Scientist: A tyrosine at the end of a helix marks this site on the DUF3489 domain-containing protein from Rhodospirillales.

The target sequence is MAKATKKTSTNKSAARPKPAQKAGKQPTKAHPDKKSAQVLQLLRRPQGATISELSIATTWQPHSVRGFLSGTVKKRYGLKLTGEVVDGTRHYRVPA

The starting nanobody, numbered sequentially along its chain, is EVQLVESGGGLVQAGGSLRLSCVASGITGGLELMAWYRQPPGNERDWVATIYGDNKNYADSVKGRFTVSRDNAKNTLYLQMNSLEPEDTATYYCWDPFRNIWGQGTLVTVSS

Predicted complex (target, then binder):
Amino acid sequence: MAKATKKTSTNKSAARPKPAQKAGKQPTKAHPDKKSAQVLQLLRRPQGATISELSIATTWQPHSVRGFLSGTVKKRYGLKLTGEVVDGTRHYRVPA
Amino acid sequence: EVQLVESGGGLVQAGGSLRLSCVASGITGGLELMAWYRQPPGNERDWVATIYGDNKNYADSVKGRFTVSRDNAKNTLYLQMNSLEPEDTATYYCWDPFRNIWGQGTLVTVSS
């Protein structure tokens, strides 16, 4: 097996991860495009979305949601992310 | 219904330039947030650039070489790619994140 240990992500031969993917393409991590679109759709609602709503919709932990809002939505996409406190909870929005 | 169609890909030598186009049809307003992604052969789809209004952002690997722009009168998004390297070889896709619509892709091959 002199080979691929360096590169076979998929190394020791038998017990490779099973990347489920037969759907035409190999799976991307975290389906970033699908979950990104879900987050954006929720943020564009008139009432926006809370961290809890975004965490539930994406199945991400709250801190990962916050990182996505700051790193991807604000920095990568350049959107103006705003927040407003409603009944004690912050609701985040982007322009419609 | 909105559709996105990329064009402008092809074979180019390292150091060369290409301009990709992405034409949106079926859209009733101008383009809002648009992005370019690329998928190198055998790899995952990676972010390249995003434009929102006049705000443009780029992946570190393409900063200074690629420029995203758009022409709202033509509903067309562009990616000017300069100083191309073999590592830029990929299928390039445009994406409308708000509508979650992707184009079909255009292949760019950069030969050394």
């Amino acid at each position: 097996m002199a080979k691929a240990t360096k590169k076979t992500s998929t190394n020791k031969s038998a017990a490779r991860p099973k990347p489920a993917q037969k759907a035409g393409k190999q799976p991307t991590k975290a389906h970033p495009d699908k979950k990104s679109a879900q987050v954006l759709q929720l943020l564009r609602r008139p009432q926006g979305a809370t961290i809890s709503e975004l965490s539930i919709a994406t199945t991400w932990q709250p801190h990962s949601v916050r990182g996505f809002l700051s790193g991807t939505v604000k920095k990568r996409y350049g959107l103006k992310l705003t927040g407003e406190v409603v009944d004690g909870t912050r609701h985040y929005r982007v322009p419609a | 219904e909105v559709q996105l169609v990329e064009s402008g890909g092809g074979l180019v030598q390292a150091g060369g330039s290409l301009r990709l186009s992405c034409v949106a049809s079926g859209i009733t307003g101008g383009l809002e947030l648009m992005a370019w992604y690329r998928q190198p052969p055998g790899n995952e789809r990676d972010w390249v650039a995003t434009i929102y209004g006049d705000n443009k952002n780029y992946a570190d690997s393409v900063k200074g070489r690629f420029t995203v722009s758009r022409d709202n009168a033509k509903n067309t998004l562009y990616l000017q790619m300069n100083s191309l390297e073999p590592e830029d070889t990929a299928t390039y896709y445009c994406w409308d994140p708000f509508r979650n619509i992707w184009g079909q892709g255009t292949l760019v091959t950069v030969s050394s």

Colleague: That tyrosine is the target's Tyr77. The structures and binding outcomes here are all computed, not measured.

Scientist: The first mutant has L33Y and P97Q. Binder Leu33 in CDR1 rests on target Tyr77 and Leu79, while CDR3's Pro97 grazes target Ala37 and Leu40. Would these impair recognition?

Colleague: Yes, predicted recognition is severely impaired. No reliable pose emerges, perhaps because the larger side chains crowd the site.

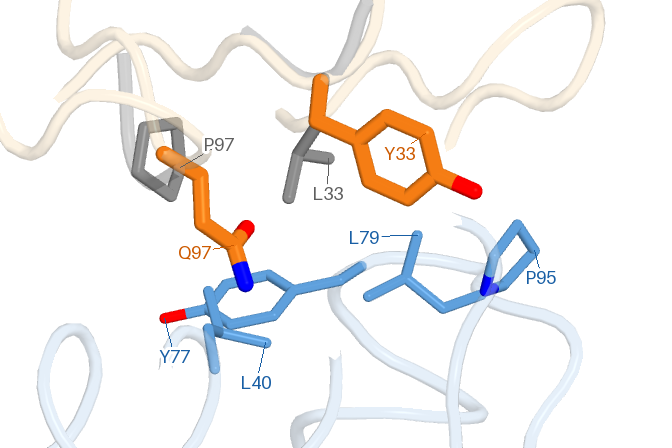
L33Y and P97Q overlaid on the earlier pose near target Leu40, Tyr77 and Leu79, with old side chains gray, new ones orange and target residues blue. The close-ups each come from a single predicted structure, whose polar contacts are dashed; only those that persist from model to model count as bonds in the text.

Scientist: Take N55H, P97V, F98Q and N100Y. CDR2's Asn55 hydrogen-bonds to the target's Gly78 backbone. In CDR3, Phe98 covers target Leu40, Arg44 and Leu79, and Asn100 touches Ala37. Is the set deleterious?

Colleague: Yes, it is predicted to be. The placement is uncertain, and no single mutation can be blamed.

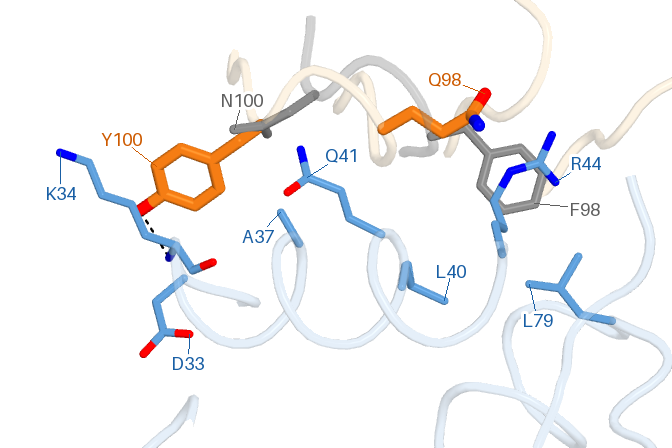
F98Q and N100Y near target Asp33, Lys34, Leu40 and Arg44.

Scientist: Do T50I, Y52E, F98L and N100A strengthen binding? In CDR2, Thr50 bonds to the target's Arg76 backbone and touches Tyr77, while Tyr52 lies against Leu79.

Colleague: No, predicted binding weakens, again without a dependable pose. Removing two aromatic rings and a hydroxyl may cost too much.

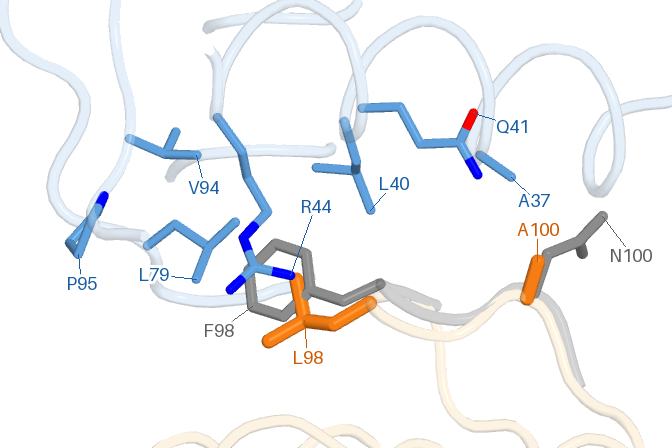
F98L and N100A overlaid on the earlier pose near target Ala37, Leu40 and Arg44.

Scientist: Consider L33V, Y52H, G53R and N100Y, where CDR2's Gly53 has no steady partner. They would impair recognition. True?

Colleague: Not true; predicted recognition improves, and this becomes the baseline. The pose shifts. Val33 and His52 keep their predecessors' contacts, and Arg53 brushes target Ala96. Tyr100 bonds to the target's Pro32 backbone and lies along Asp33, Lys34 and Ala37. That reach may help, though four mutations share the credit.

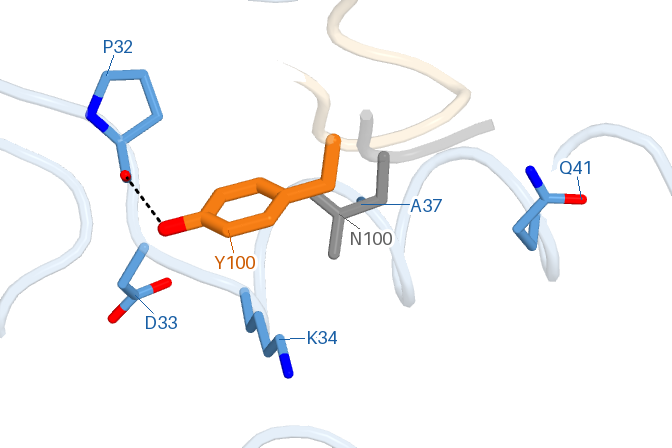
N100Y beside target Pro32, Asp33, Lys34 and Ala37.

Scientist: Are E32D and K56T deleterious? CDR1's Glu32 forms a salt bridge with target Arg44, and CDR2's Lys56 has no stable contact.

Colleague: No, they are predicted to be advantageous, and both carry forward. Asp32 keeps the bridge, Thr56 stays free, and binder Val33 loses target Leu79. The contacts don't explain the gain.

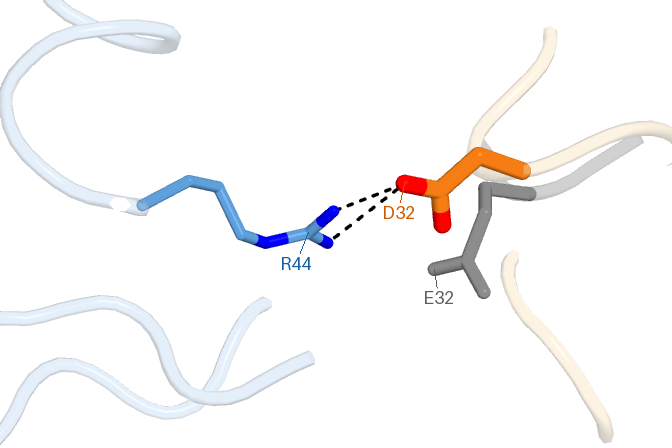
E32D beside target Arg44.

Scientist: In this baseline, Arg53 hydrogen-bonds to the target's Ala96 backbone. Does R53I bring stronger binding?

Colleague: No, modelled binding weakens. Isoleucine finds no steady partner, probably lacking the reach and the donor group.

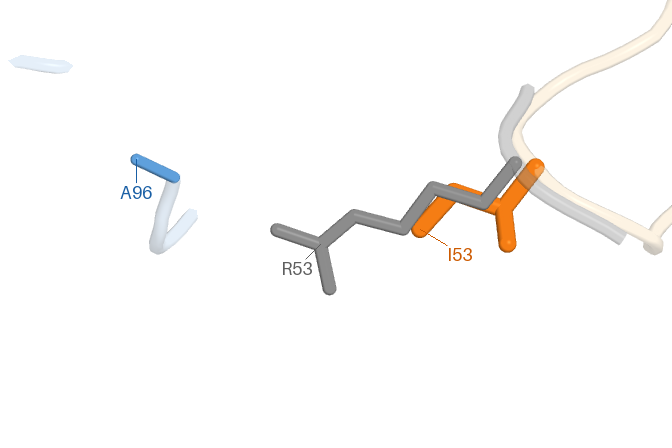
R53I near target Ala96.

Scientist: Would H52Y with Y100N impair recognition? His52 touches target Leu79, and Tyr100 spans target Pro32 to Lys34.

Colleague: Yes, sharply, in the prediction. Tyr52 keeps Leu79, but Asn100 reaches only Ala37, and binder Val33 and Pro97 leave target Tyr77. Both lost patches may matter.

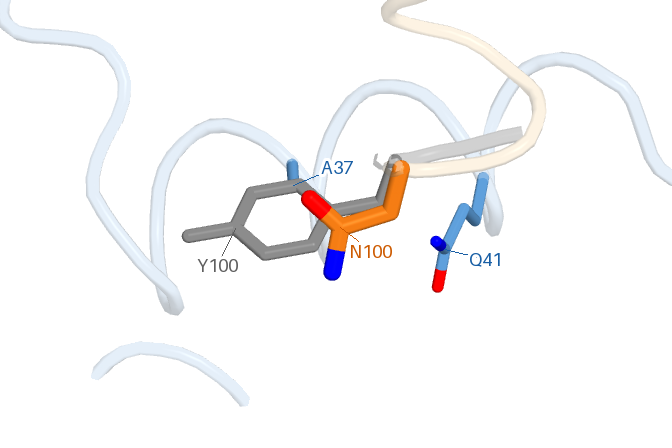
Y100N near target Ala37 and Gln41, with the old binder overlaid on the new pose.

Scientist: Is Y100N alone deleterious, given that tyrosine's bond to target Pro32?

Colleague: Yes, though the predicted loss is smaller than the pair's. Asn100 meets only Ala37, and binder Tyr37, Arg45 and Trp95 let go of target His31 and Pro32. The tyrosine seems to secure that loop.

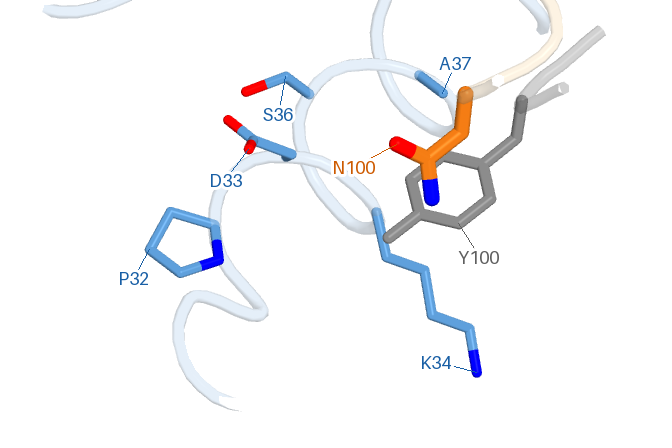
Y100N near target Pro32, Asp33, Lys34 and Ala37.

Scientist: Binder Val33 sits against target Tyr77. Does V33F strengthen binding?

Colleague: No, computed binding weakens greatly. Phe33 touches both Tyr77 and Leu79, but the binder loses its salt bridge to Arg44 and its bond to Gly78. The ring probably pushes neighbouring contacts apart.

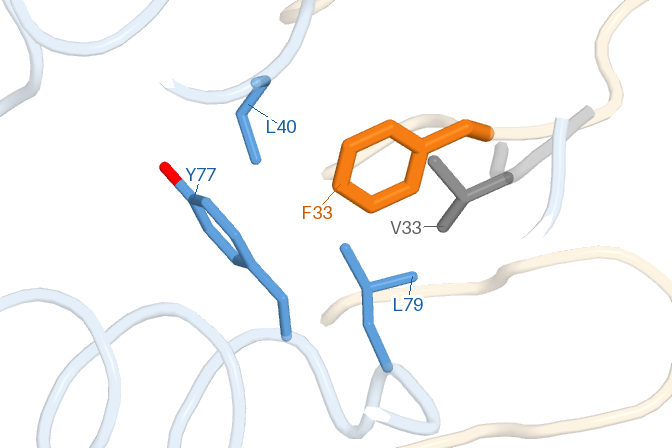
V33F near target Leu40, Tyr77 and Leu79.

Scientist: Would F98E and Y100D impair recognition? Besides its packing, Phe98 now bonds through its backbone to target Gln41, and Tyr100 holds the Pro32 loop.

Colleague: Yes, predicted recognition falls steeply, with no trustworthy pose. Even near basic residues, carboxylates seem poor substitutes for these rings.

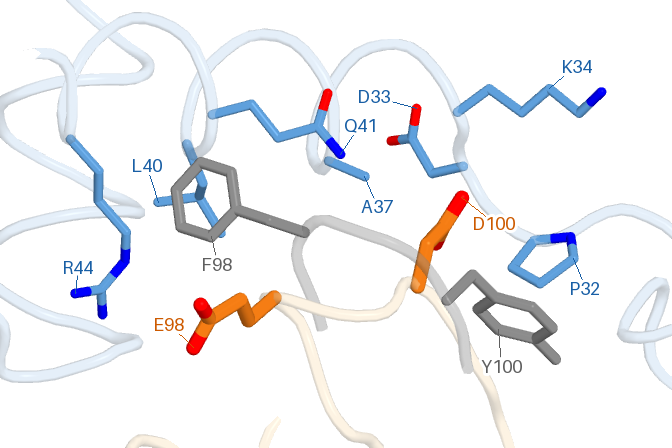
F98E and Y100D near target Pro32, Lys34, Leu40 and Arg44.

Scientist: Binder Pro97 now leans on target Tyr77. Is P97A deleterious?

Colleague: No, it is predicted to help, and it joins the baseline. Ala97 keeps Tyr77, and binder Val33 regains Leu79. Binder Asn57 bonds to the Lys75 and Arg76 backbones, while Thr50 loses its Arg76 bond. A smaller, less rigid residue may let the interface settle.

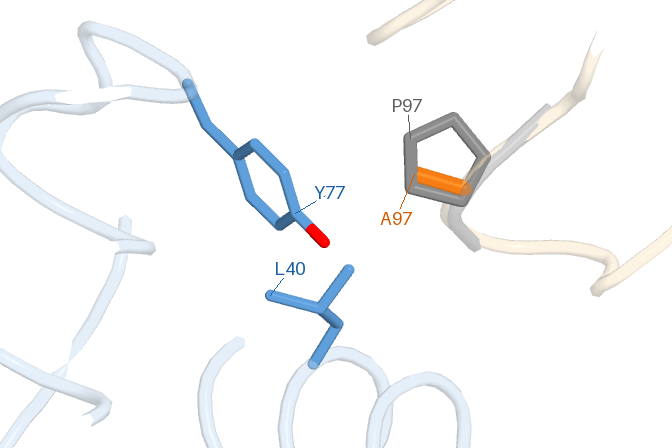
P97A near target Leu40 and Tyr77.

Scientist: Does Y100T, replacing the ring along target Pro32, Asp33 and Lys34, give stronger binding?

Colleague: No, much weaker binding is expected. Thr100 touches Asp33 and Ala37 without the Pro32 bond, and binder Phe98 loses Gln41 and Leu79. This hydroxyl presumably sits on too short a side chain.

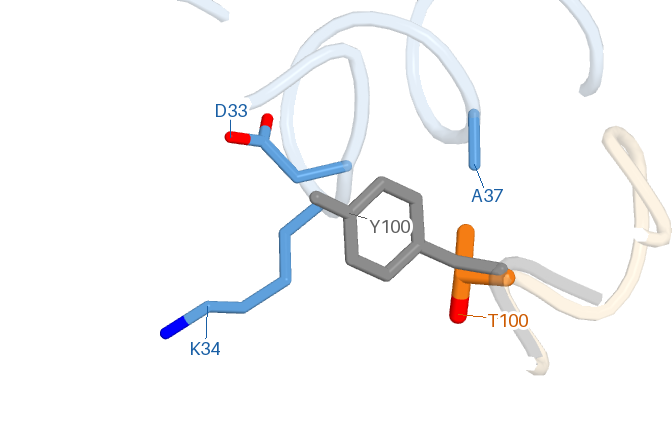
Y100T near target Asp33, Lys34 and Ala37, with the old binder overlaid on the new pose.

Scientist: A97F and F98L change the residues on target Tyr77 and on Leu40, Arg44 and Leu79. They would impair recognition. True?

Colleague: True, and the predicted loss is large. The pose moves: Phe97 contacts Leu40 and Tyr77, Leu98 keeps Gln41 and Arg44 but misses both target leucines, and the Gly78 bond disappears. Bulk at 97 or lost coverage at 98 could be responsible.

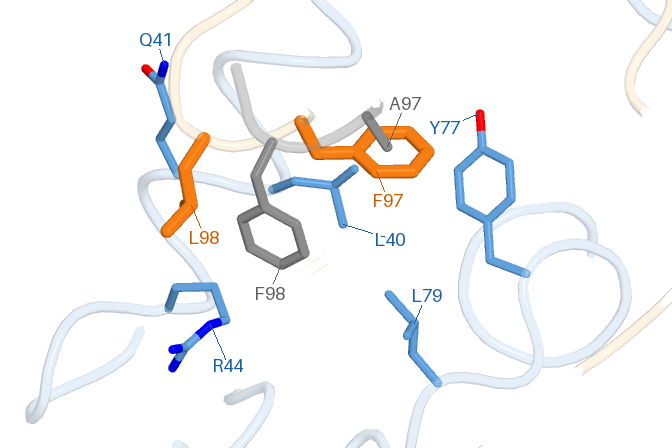
A97F and F98L near target Leu40, Arg44, Tyr77 and Leu79.

Scientist: Is V33L deleterious, where the valine meets target Tyr77 and Leu79?

Colleague: Yes, according to the prediction. Leu33 keeps both partners, but binder Ala97 comes off Tyr77. As with phenylalanine, extra bulk here seems to displace neighbours.

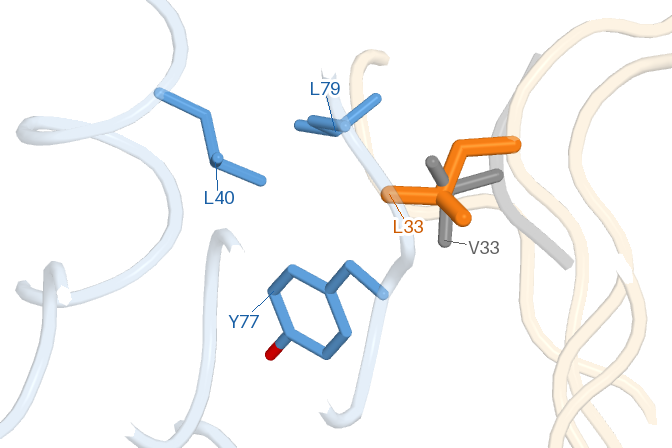
V33L near target Leu40, Tyr77 and Leu79.

Scientist: Asp32 pairs with target Arg44, and His52 lies on target Leu79. Do D32E and H52F strengthen binding?

Colleague: No, predicted binding roughly matches the baseline, which stays. Both contacts survive, suggesting that either acid and either ring can serve, unless two effects cancel.

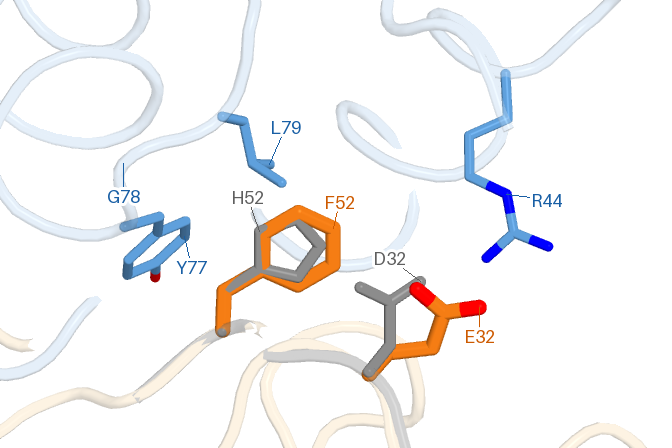
D32E and H52F near target Arg44 and Leu79, with the old binder overlaid on the new pose.

Scientist: Would F98R with Y100N impair recognition? They replace the rings on target Leu40 and Pro32.

Colleague: Yes, heavily, as modelled, and no convincing pose remains. Asparagine is already costly alone, and arginine may suit neither the leucines nor the positive Arg44.

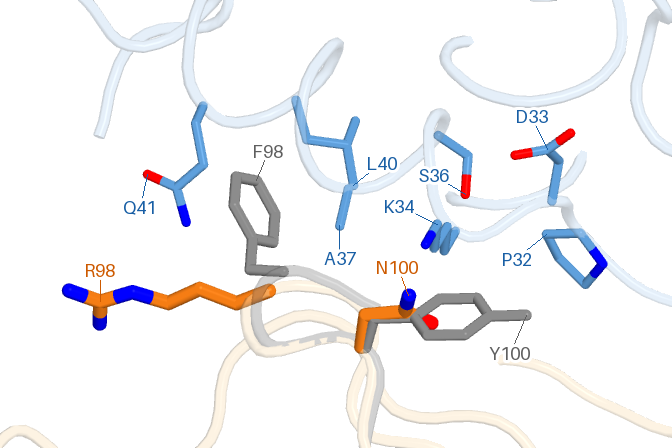
F98R and Y100N overlaid on the earlier pose near target Pro32, Lys34 and Leu40.

Scientist: Are N57G and Y100F deleterious? CDR2's Asn57 bonds to the target's Lys75 and Arg76 backbones, and Tyr100 to Pro32's.

Colleague: Yes, the predicted penalty is large. Gly57 makes a backbone bond with target Tyr77 instead, and binder Trp95 and Ala97 lose that residue. Phe100 lies along Asp33, Lys34 and Ala37 without bonding to Pro32. Either loss of side-chain bonding could matter.

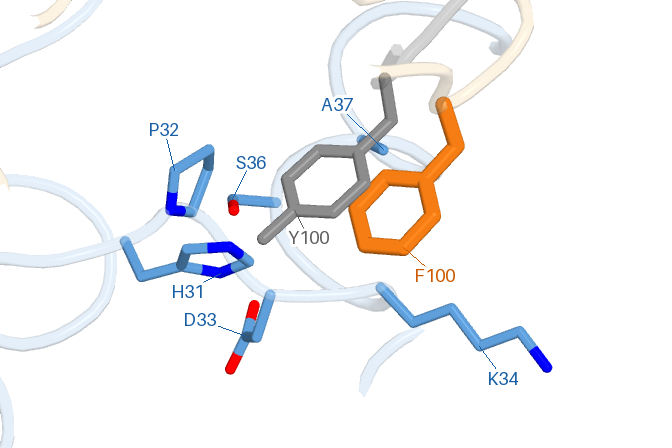
Y100F near target Pro32, Asp33, Lys34 and Ala37.

Scientist: Which design comes out best?

Colleague: The one carrying E32D, L33V, Y52H, G53R, K56T, P97A and N100Y. Its interface is confidently modelled, and its predicted binding is far better than at the start.

Its sequence is EVQLVESGGGLVQAGGSLRLSCVASGITGGLDVMAWYRQPPGNERDWVATIHRDNTNYADSVKGRFTVSRDNAKNTLYLQMNSLEPEDTATYYCWDAFRYIWGQGTLVTVSS

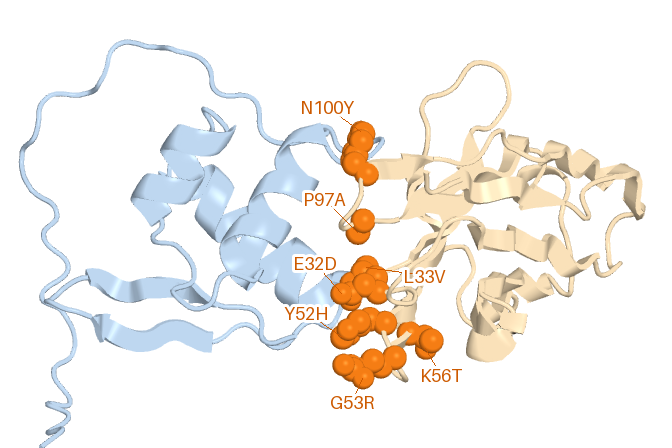
The final complex, with the target pale blue, the binder pale orange and side chains that differ from the start as orange spheres.

Scientist: What does this target want from a binder?

Colleague: The predictions favor small side chains, binder Val33 and Ala97, against target Tyr77, with an aromatic on either side: Phe98 over target Leu40, Arg44 and Leu79, and Tyr100 bonded to the Pro32 backbone. The case for Phe98 rests on combined mutations only.

They also favor an acid at binder position 32 for target Arg44, a ring such as histidine at 52 for Leu79, and arginine over isoleucine at 53. Binder Asn55 and Asn57 hold the backbone around Tyr77, while framework Tyr37, Arg45, Trp47 and Trp102 support the edges at target His31, Pro32 and Arg76. The changes to avoid are added bulk at 33 and probably 97, a charge in place of Phe98, and short polar residues at 100.